The starting design is an antibody Fv modelled against dynein light chain from Trichuris.

Target: MPKEAFIKIVDMPENMRQRAVDLAKEALEKFEVEREMASYLKKGFEQTFGPTWHCIVGRQFSSYVTHENGSYIYFYLGKEAWLLFKSA

Starting design: VH: QVQLVQSGPEVKKPGASVKVSCKASGYSIDDYAISWVRQAPGQGLEWLGWIFDEVDDKNYAQKFQGRVTMTTDTSTSTASMELRSLRSDDTAVYYCARGGIYLKVSDAYEDGYEGRPWGQGTLVTVSS VL: DIQMTQSPVSLSASVGDRVTITCRASQSINDLLNWYQQKPGRAPKLLIYYASTLATGGPSRFSGRGSETEFSLTISSLQPEDFATYYCQQIQTDQYTFGQGTKLEIK

Predicted complex (target, then binder):
């Protein structure tokens, strides 16, 4: 089980980065299906910081999104790419 | 206990290529990116790029695009950086490092900044 | 590319002094700045990441602050082992860049 996430792109306060990475690790421990991992991270994040967050988990994807300031992170953990952001 | 051990010094002529290797021990090389940084004699640090082969991602500094190739080999726990078309101003110490900015998960063992390993450096001298 | 400018280029100080080294970015990099320490003949070590977070196990006399374009590294009480060159590095863009370095000499 990986102990560290590689942060590729971030616009997010440090405490939120930490919560995202910790939830992603929990998701990897609990689920094998990427959609369930994405749901887990989104719901856990919203429980702490309020709605509305979006999460994509996968090995190969491209994205182009608009996000609120301070509400975007893209990282690698557990050989998955994790995109988490807030938009309206 | 995490270590990166680099290949020995190299002397090359202009126009040649050099491949510097970096052997990892104490962790799985496919769990982390590897960065390469160089330092010319008496000069500062210059970033060359990183590779994270397990997620099929890499990024080279624009200055070296087209001249540098970074690879990893999980079976030998080795990262490699090849620099082609060498010039005298490529003379430098080349470092590998466990790269990128990582956030530890909260319940992970704390390695400290001693757990962000760099290799010992490889001197590459390019002279005619 | 984002240019990182360190100041001063070099300085001398006595054991026990409070020392501050600065780093300025040519455009905003939020808090995405690292500090490295490099002793002569040695590889660099990560000291501070995200502008202000001390790498685990690093000496508590080191602190970082700043955001956007202006950053500083402070040593609260200089020790003999702090003789080194210090580099800042921005990681905001996909083209990481280092400052030119600040050489700290102990009197």
């Amino acid at each position: 089980m990986p102990k560290e996430a590689f942060i590729k792109i971030v616009d997010m306060p440090e405490n939120m980065r930490q919560r995202a990475v910790d939830l992603a690790k929990e998701a990897l421990e609990k689920f094998e299906v990427e959609r369930e991992m994405a749901s887990y991270l989104k719901k856990g994040f919203e429980q702490t910081f309020g709605p509305t967050w979006h999460c994509i988990v996968g090995r190969q994807f491209s994205s182009y999104v608009t996000h609120e300031n301070g509400s975007y992170i893209y990282f690698y953990l557990g050989k998955e790419a994790w995109l988490l952001f807030k938009s309206a | 206990q995490v270590q990166l051990v680099q290949s020995g010094p190299e002397v090359k002529k202009p126009g040649a290529s050099v491949k510097v290797s970096c052997k990892a021990s104490g962790y799985s090389i496919d769990d982390y990116a590897i960065s390469w940084v160089r330092q010319a004699p008496g000069q500062g640090l210059e970033w060359l790029g990183w590779i994270f082969d397990e997620v099929d991602d890499k990024n080279y500094a624009q200055k070296f695009q087209g001249r540098v190739t970074m690879t990893t080999d999980t079976s030998t726990s080795t990262a490699s950086m090849e620099l082609r078309s060498l010039r005298s101003d490529d003379t430098a110490v080349y470092y590998c490092a466990r790269g990128g900015i990582y956030l530890k998960v909260s319940d992970a063992y704390e390695d400290g900044y001693e757990g962000r390993p760099w290799g010992q450096g490889t001197l590459v001298t390019v002279s005619s | 590319d984002i240019q990182m400018t360190q100041s001063p280029v070099s300085l001398s100080a006595s054991v026990g002094d409070r020392v501050t080294i600065t780093c300025r970015a040519s455009q905003s990099i939020n808090d995405l700045l690292n500090w490295y320490q490099q002793k002569p003949g040695r590889a660099p070590k990560l000291l501070i990441y995200y502008a202000s977070t001390l790498a685990t196990g690093g000496p508590s006399r080191f602190s970082g602050r700043g955001s956007e374009t202006e950053f500083s590294l402070t040593i609260s009480s200089l020790q003999p082992e702090d003789f080194a060159t210090y580099y800042c590095q921005q990681i905001q863009t996909d083209q990481y860049t280092f400052g030119q370095g600040t050489k700290l000499e102990i009197k």

Residues are numbered sequentially along each chain, without an antibody numbering scheme. Binder residues carry VH or VL, and unprefixed residues belong to the target. All structures and binding changes here are computed, not measured.

CDR-H3 runs alongside the target's first strand, with VH I101, L103 and V105 making backbone hydrogen bonds to I7, A5 and K3. The loop also reaches the helix around V21. CDR-H2 covers F6, K8, Y76 and K79, while CDR-L1 meets V10 and R17. Each trial is compared with the baseline, the best design so far.

## Trial 1

Taken alone, the variant with N to Y at VL position 30 is predicted to bind more tightly than the baseline. The asparagine only grazes D11. Tyrosine hydrogen-bonds to D11 and lies against it, M12 and P13, probably because its long, flat side chain spans a loop that asparagine hardly reaches. The variant becomes the baseline.

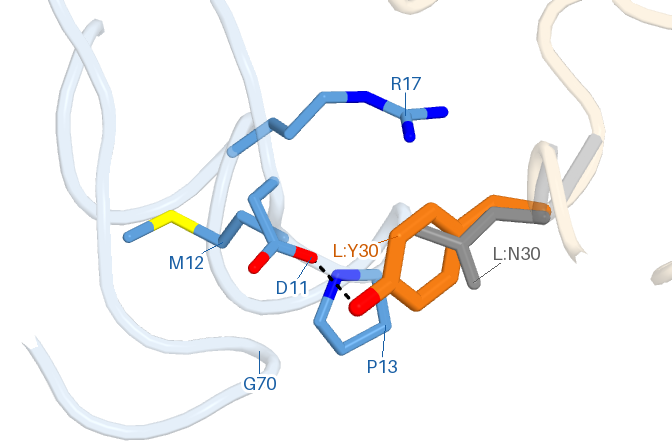
N to Y at VL 30 near D11, M12 and P13, with the old binder overlaid on the new pose (old side chain gray, new orange, target residues blue). Only one of the repeated predictions is pictured each time, with dashes for its possible hydrogen bonds; the text goes by what most predictions agree on, which may be fewer bonds.

## Trial 2

Introducing E to Q at VH position 54, L to V at VH 103 and G to K at VH 115 raises the predicted affinity. VH Q54 still rests against K79. VH V103 keeps the backbone bond to A5 and touches I7, Q18 and V21, but no longer R17. VH 115 stays off the target. Elsewhere, VH D107 loses a potentially repulsive approach to E29. No single substitution can be credited, and all three carry forward.

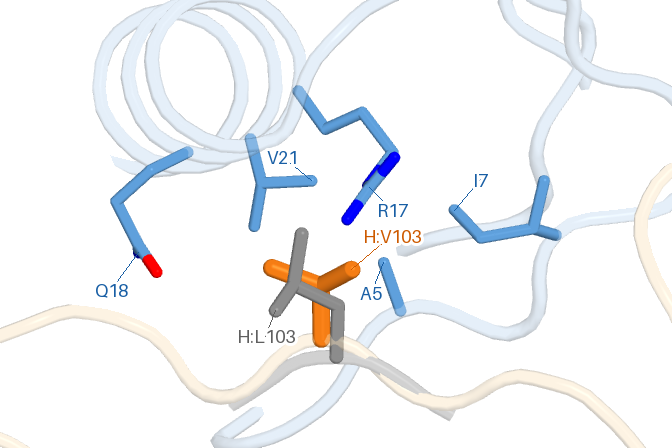
L to V at VH 103, with A5, I7, R17, Q18 and V21.

## Trial 3

With I to G at VH position 101, Y to V at VH 102, V to Q at VH 103 and Q to M at VL 92 in place, the modelled target is engaged far worse than by the baseline. The backbone bond to I7 moves from VH 101 to VH 102, and those to A5 and K3 disappear, suggesting that the loop slips out of register. VL M92 adds side-chain contact with V10, but the set is discarded.

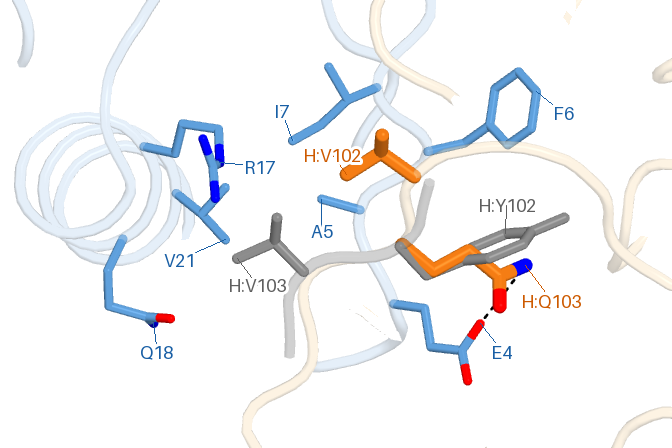
V to Q at VH 103 and Y to V at VH 102, near E4, A5, F6 and I7.

## Trial 4

On its own, the variant with I to G at VH position 101 is expected to bind far less tightly than the baseline. Glycine loses both the side-chain contact and the backbone bond with I7. VH Y102 takes them over and leaves F6. This substitution is thus enough to shift the pairing, perhaps because glycine is flexible and has no side chain to seat the loop. The baseline stands.

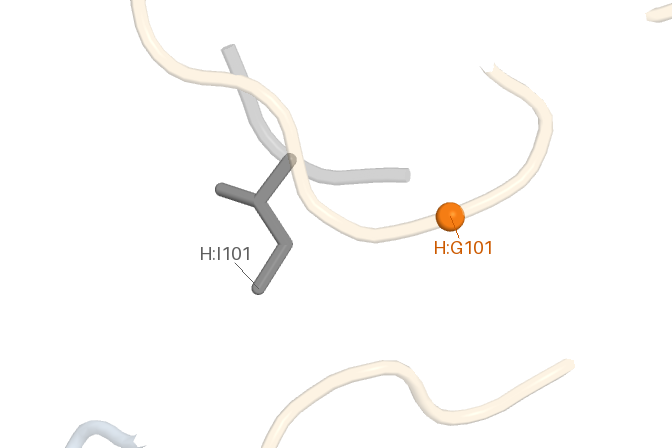
I to G at VH 101, with the old binder overlaid on the new pose and no target residue near enough to draw.

## Trial 5

Introducing Q to Y at VH position 54 and Y to F at VH 102 lowers the computed affinity. VH Y54 adds G78 to the contact with K79, but VH F102 leaves F6 and merely brushes E4 and A5. VH Y32 also loses E4, and VH V55 loses K79. These losses may outweigh the gain, though either substitution could be responsible. Neither is kept.

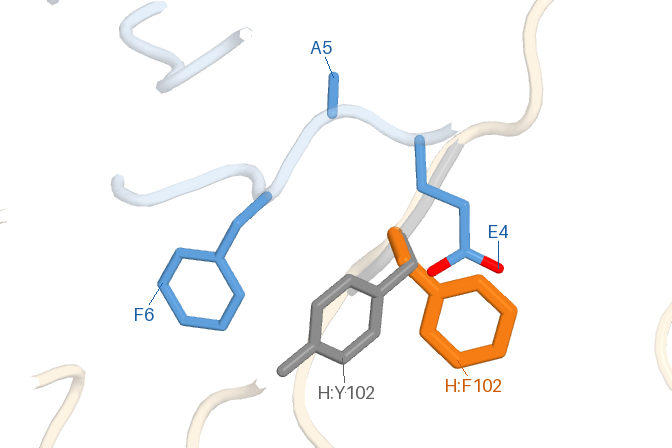
Y to F at VH 102, beside E4, A5 and F6.

## Trial 6

With I to V at VH position 101, Y to R at VH 102, S to D at VH 106 and Y to G at VH 109, predicted engagement is worse than the baseline's. VH V101 preserves the I7 contacts, and VH 109 remains away from the target. VH R102 trades F6 for a salt bridge with E4. VH D106 pairs with K25, but gives up serine's hydrogen bonds to Q18 and D22 and puts a negative charge beside D22. The new salt bridges apparently do not repay those costs, and the baseline stays.

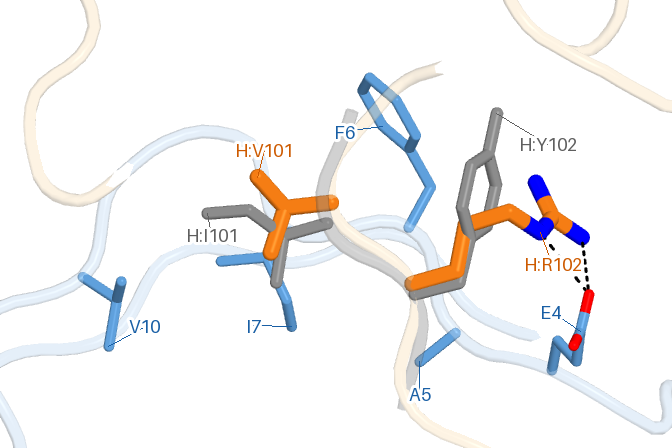
I to V at VH 101 and Y to R at VH 102, with E4, F6 and I7.

## Trial 7

The variant with I to N at VH position 101 and Y to V at VH 113 is predicted to bind more tightly than the baseline. Asparagine holds I7 through backbone and side chain as isoleucine does, so this position need not be hydrophobic. VH V113 gains a backbone hydrogen bond to E4, where tyrosine makes no lasting contact, and VL D94 now touches I9. The pair carries forward, with the credit unresolved.

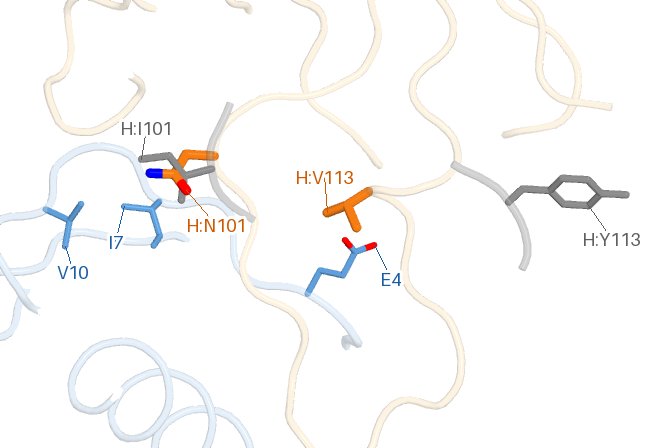
I to N at VH 101 and Y to V at VH 113, with E4, I7 and V10.

## Trial 8

Introducing W to S at VH position 50, D to I at VH 57, K to R at VH 104 and Y to E at VL 30 sharply lowers the predicted affinity. The variant cannot be placed reliably, so only the old contacts offer clues. VH W50 covers F6 and K8, VH D57 bonds to K8 and Y76, VH K104 bonds through its backbone to Q18, and VL Y30 covers the D11 to P13 stretch. Disturbing so much at once plausibly unseats the binder. The set is dropped.

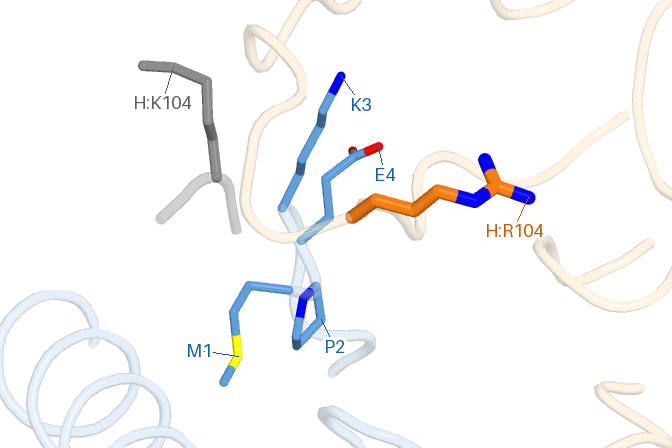
K to R at VH 104 near P2, K3 and E4, with the variant overlaid on the earlier pose.

## Trial 9

With N to L at VH position 101, V to K at VH 105 and L to Y at VL 32, the modelled target is engaged far worse than by the baseline. VH L101 retains I7, and VL Y32 adds hydrogen bonds to R17 and the M12 backbone. VH K105, however, loses valine's backbone bond and side-chain contact with K3. A lysine near K3 and K25 may be repelled, loosening this end of the strand pairing. None is kept.

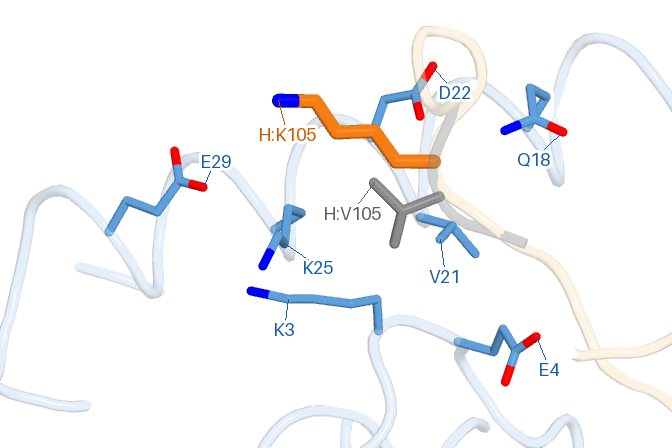
V to K at VH 105, with K3, V21, D22 and K25.

## Trial 10

Taken alone, the variant with Y to G at VL position 30 is expected to bind far less tightly than the baseline. The hydrogen bond to D11 and the cover over D11, M12 and P13 all vanish. Together with trial 1, this suggests that the tyrosine side chain is a real contributor in the model. It stays.

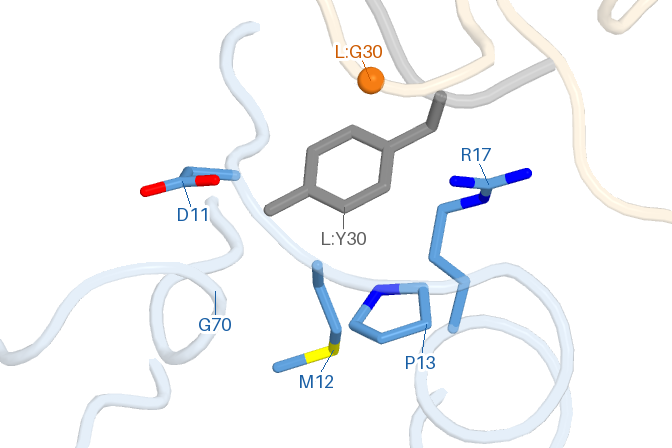
Y to G at VL 30, beside D11, M12 and P13.

## Trial 11

Introducing G to T at VH position 112 leaves the predicted affinity about the same. Glycine hydrogen-bonds to E4 through its backbone, and threonine also bonds to E4, so the exchange seems to add little. The baseline keeps glycine.

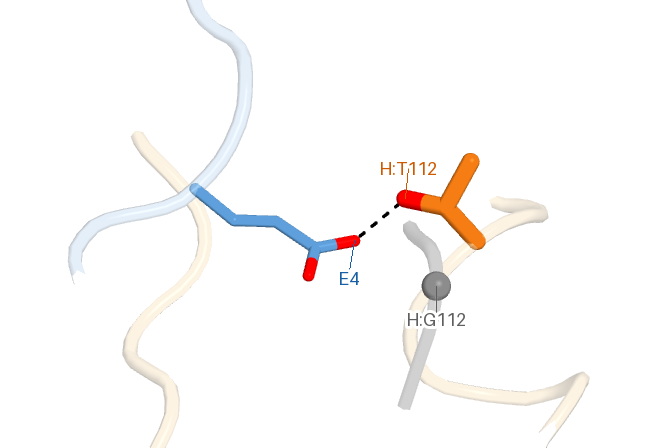
G to T at VH 112, next to E4.

## Trial 12

With V to Y at VH position 55 and Y to E at VL 30, computed engagement is worse than the baseline's. VH Y55 keeps Y76 and K79 and bonds to the G78 backbone, but its neighbours VH F52 and Q54 lose Y76 and K79, respectively. VL E30 bonds to the M12 backbone, yet leaves P13 and brings a like charge to D11. Crowding, repulsion or both may be at work, and the pair is discarded.

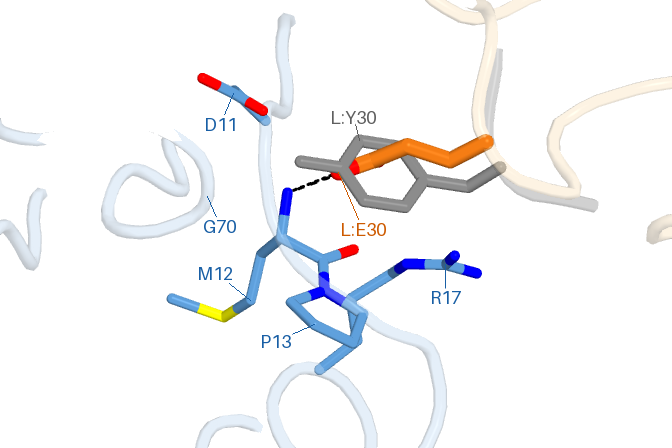
Y to E at VL 30, with D11, M12 and P13.

## Trial 13

The variant with F to Y at VH position 52, V to K at VH 103, E to K at VH 110 and L to F at VL 32 is predicted to bind far less tightly than the baseline. VH Y52 keeps F6 and Y76, VL F32 adds I7 and V10, and VH 110 loses only a glancing touch on K3. VH K103 forms a salt bridge with E14 but leaves V21, while the backbone bonds from VH K104 to Q18 and VH V105 to K3 break. The long, charged side chain may displace the loop, though it is not tested alone. The baseline stands.

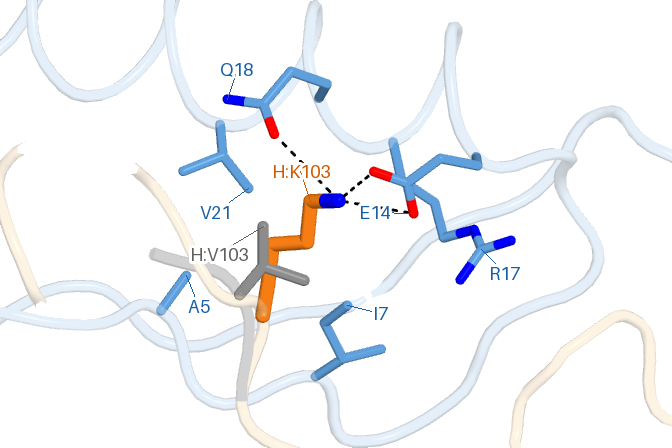
V to K at VH 103, with I7, E14 and V21.

## Trial 14

Introducing G to S at VH position 112, L to I at VL 32, Q to Y at VL 92 and D to L at VL 94 greatly lowers the expected affinity. No dependable pose emerges. The original residues contact E4, R17, the V10 backbone and I9, respectively, but the contacts cannot show which change does the damage. The set is dropped.

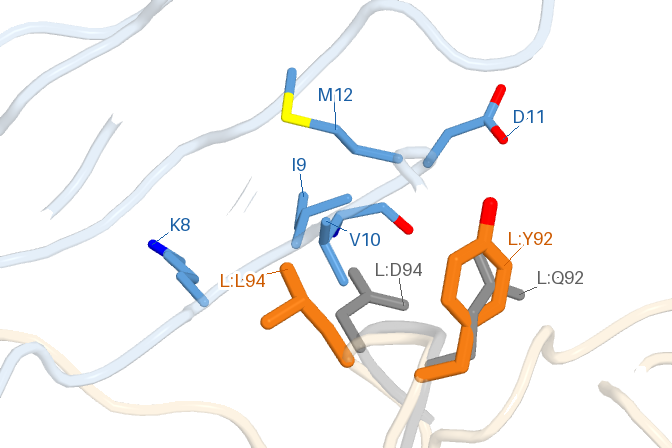
Q to Y at VL 92 and D to L at VL 94 near I9 and V10, with the variant overlaid on the earlier pose.

## Trial 15

With F to W at VH position 52, A to G at VH 108, G to L at VH 112 and Q to D at VL 92, the modelled target is engaged far worse than by the baseline. The binder's placement is again uncertain. Tryptophan might crowd the space VH F52 fills against F6 and Y76, but the other substitutions alter contact points with K3, E4 and V10, so this is conjecture. None carries forward.

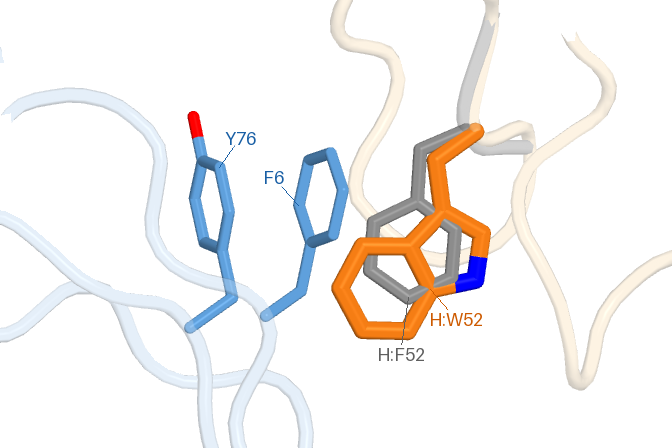
F to W at VH 52 near F6 and Y76, with the variant overlaid on the earlier pose.

## Trial 16

The variant with S to T at VH position 28, G to F at VH 99, Y to N at VH 109 and L to I at VL 32 is predicted to bind more tightly than the baseline. VH 28 and 99 remain off the target, VH N109 just grazes K3, and VL I32 rests against R17 as leucine does. These contacts do not explain the gain. VL I32 also appears in trial 14, a reminder that a group's outcome says little about each member. All four are kept.

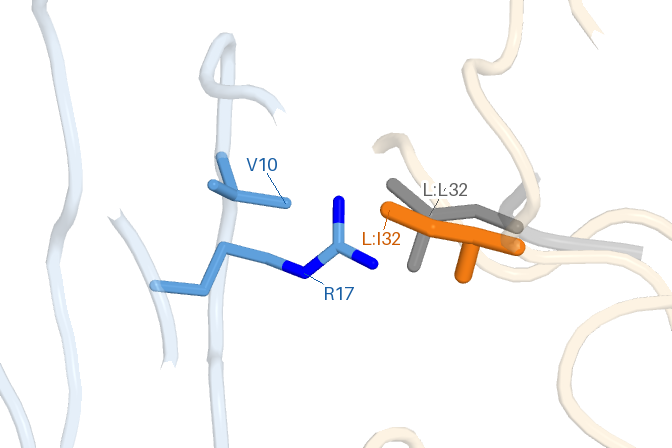
L to I at VL 32, with V10 and R17.

## What the target wants

The trial 16 variant is the best overall, with a confidently modelled interface and far stronger predicted binding than the start. It carries the substitutions from trials 1, 2, 7 and 16.

Final design: VH: QVQLVQSGPEVKKPGASVKVSCKASGYTIDDYAISWVRQAPGQGLEWLGWIFDQVDDKNYAQKFQGRVTMTTDTSTSTASMELRSLRSDDTAVYYCARFGNYVKVSDANEDGVEKRPWGQGTLVTVSS VL: DIQMTQSPVSLSASVGDRVTITCRASQSIYDILNWYQQKPGRAPKLLIYYASTLATGGPSRFSGRGSETEFSLTISSLQPEDFATYYCQQIQTDQYTFGQGTKLEIK

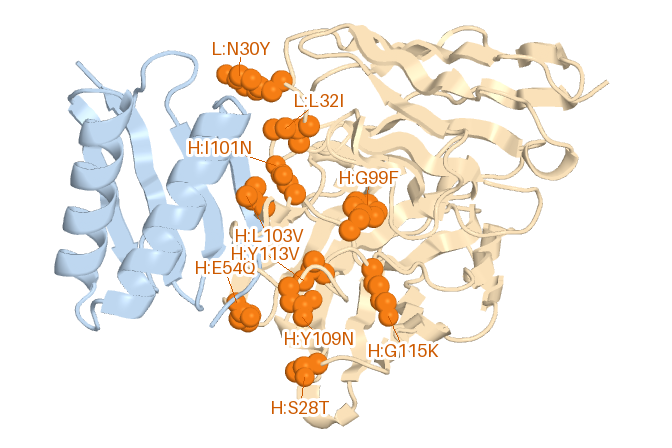
The final complex, with the target pale blue, the binder pale orange and side chains that differ from the start as orange spheres.

The predictions favor a CDR-H3 that stays in register with the target's strand, with VH 101, 103 and 105 bonded to the backbone of I7, A5 and K3. VH 101 accommodates asparagine or isoleucine, whereas glycine is costly. Compact, nonpolar valines suit VH 103 and 105, and variants with lysine at either fare poorly, though always alongside other changes. At VL 30, the clearest single-position result favors tyrosine, which both covers the D11 to P13 stretch and hydrogen-bonds to it.

The best models also retain the aromatic VH W50, F52 and Y102 around F6, the small polar VH S106 at D22, and an aliphatic VL 32 against R17. Salt bridges join VH D57 to K8, VH R116 to E4 and VL D31 to R17. These roles rest on modelled contacts rather than isolated substitutions. The predictions argue against acidic side chains beside D11 or D22, and against gaining a salt bridge at the expense of backbone pairing or contact with F6.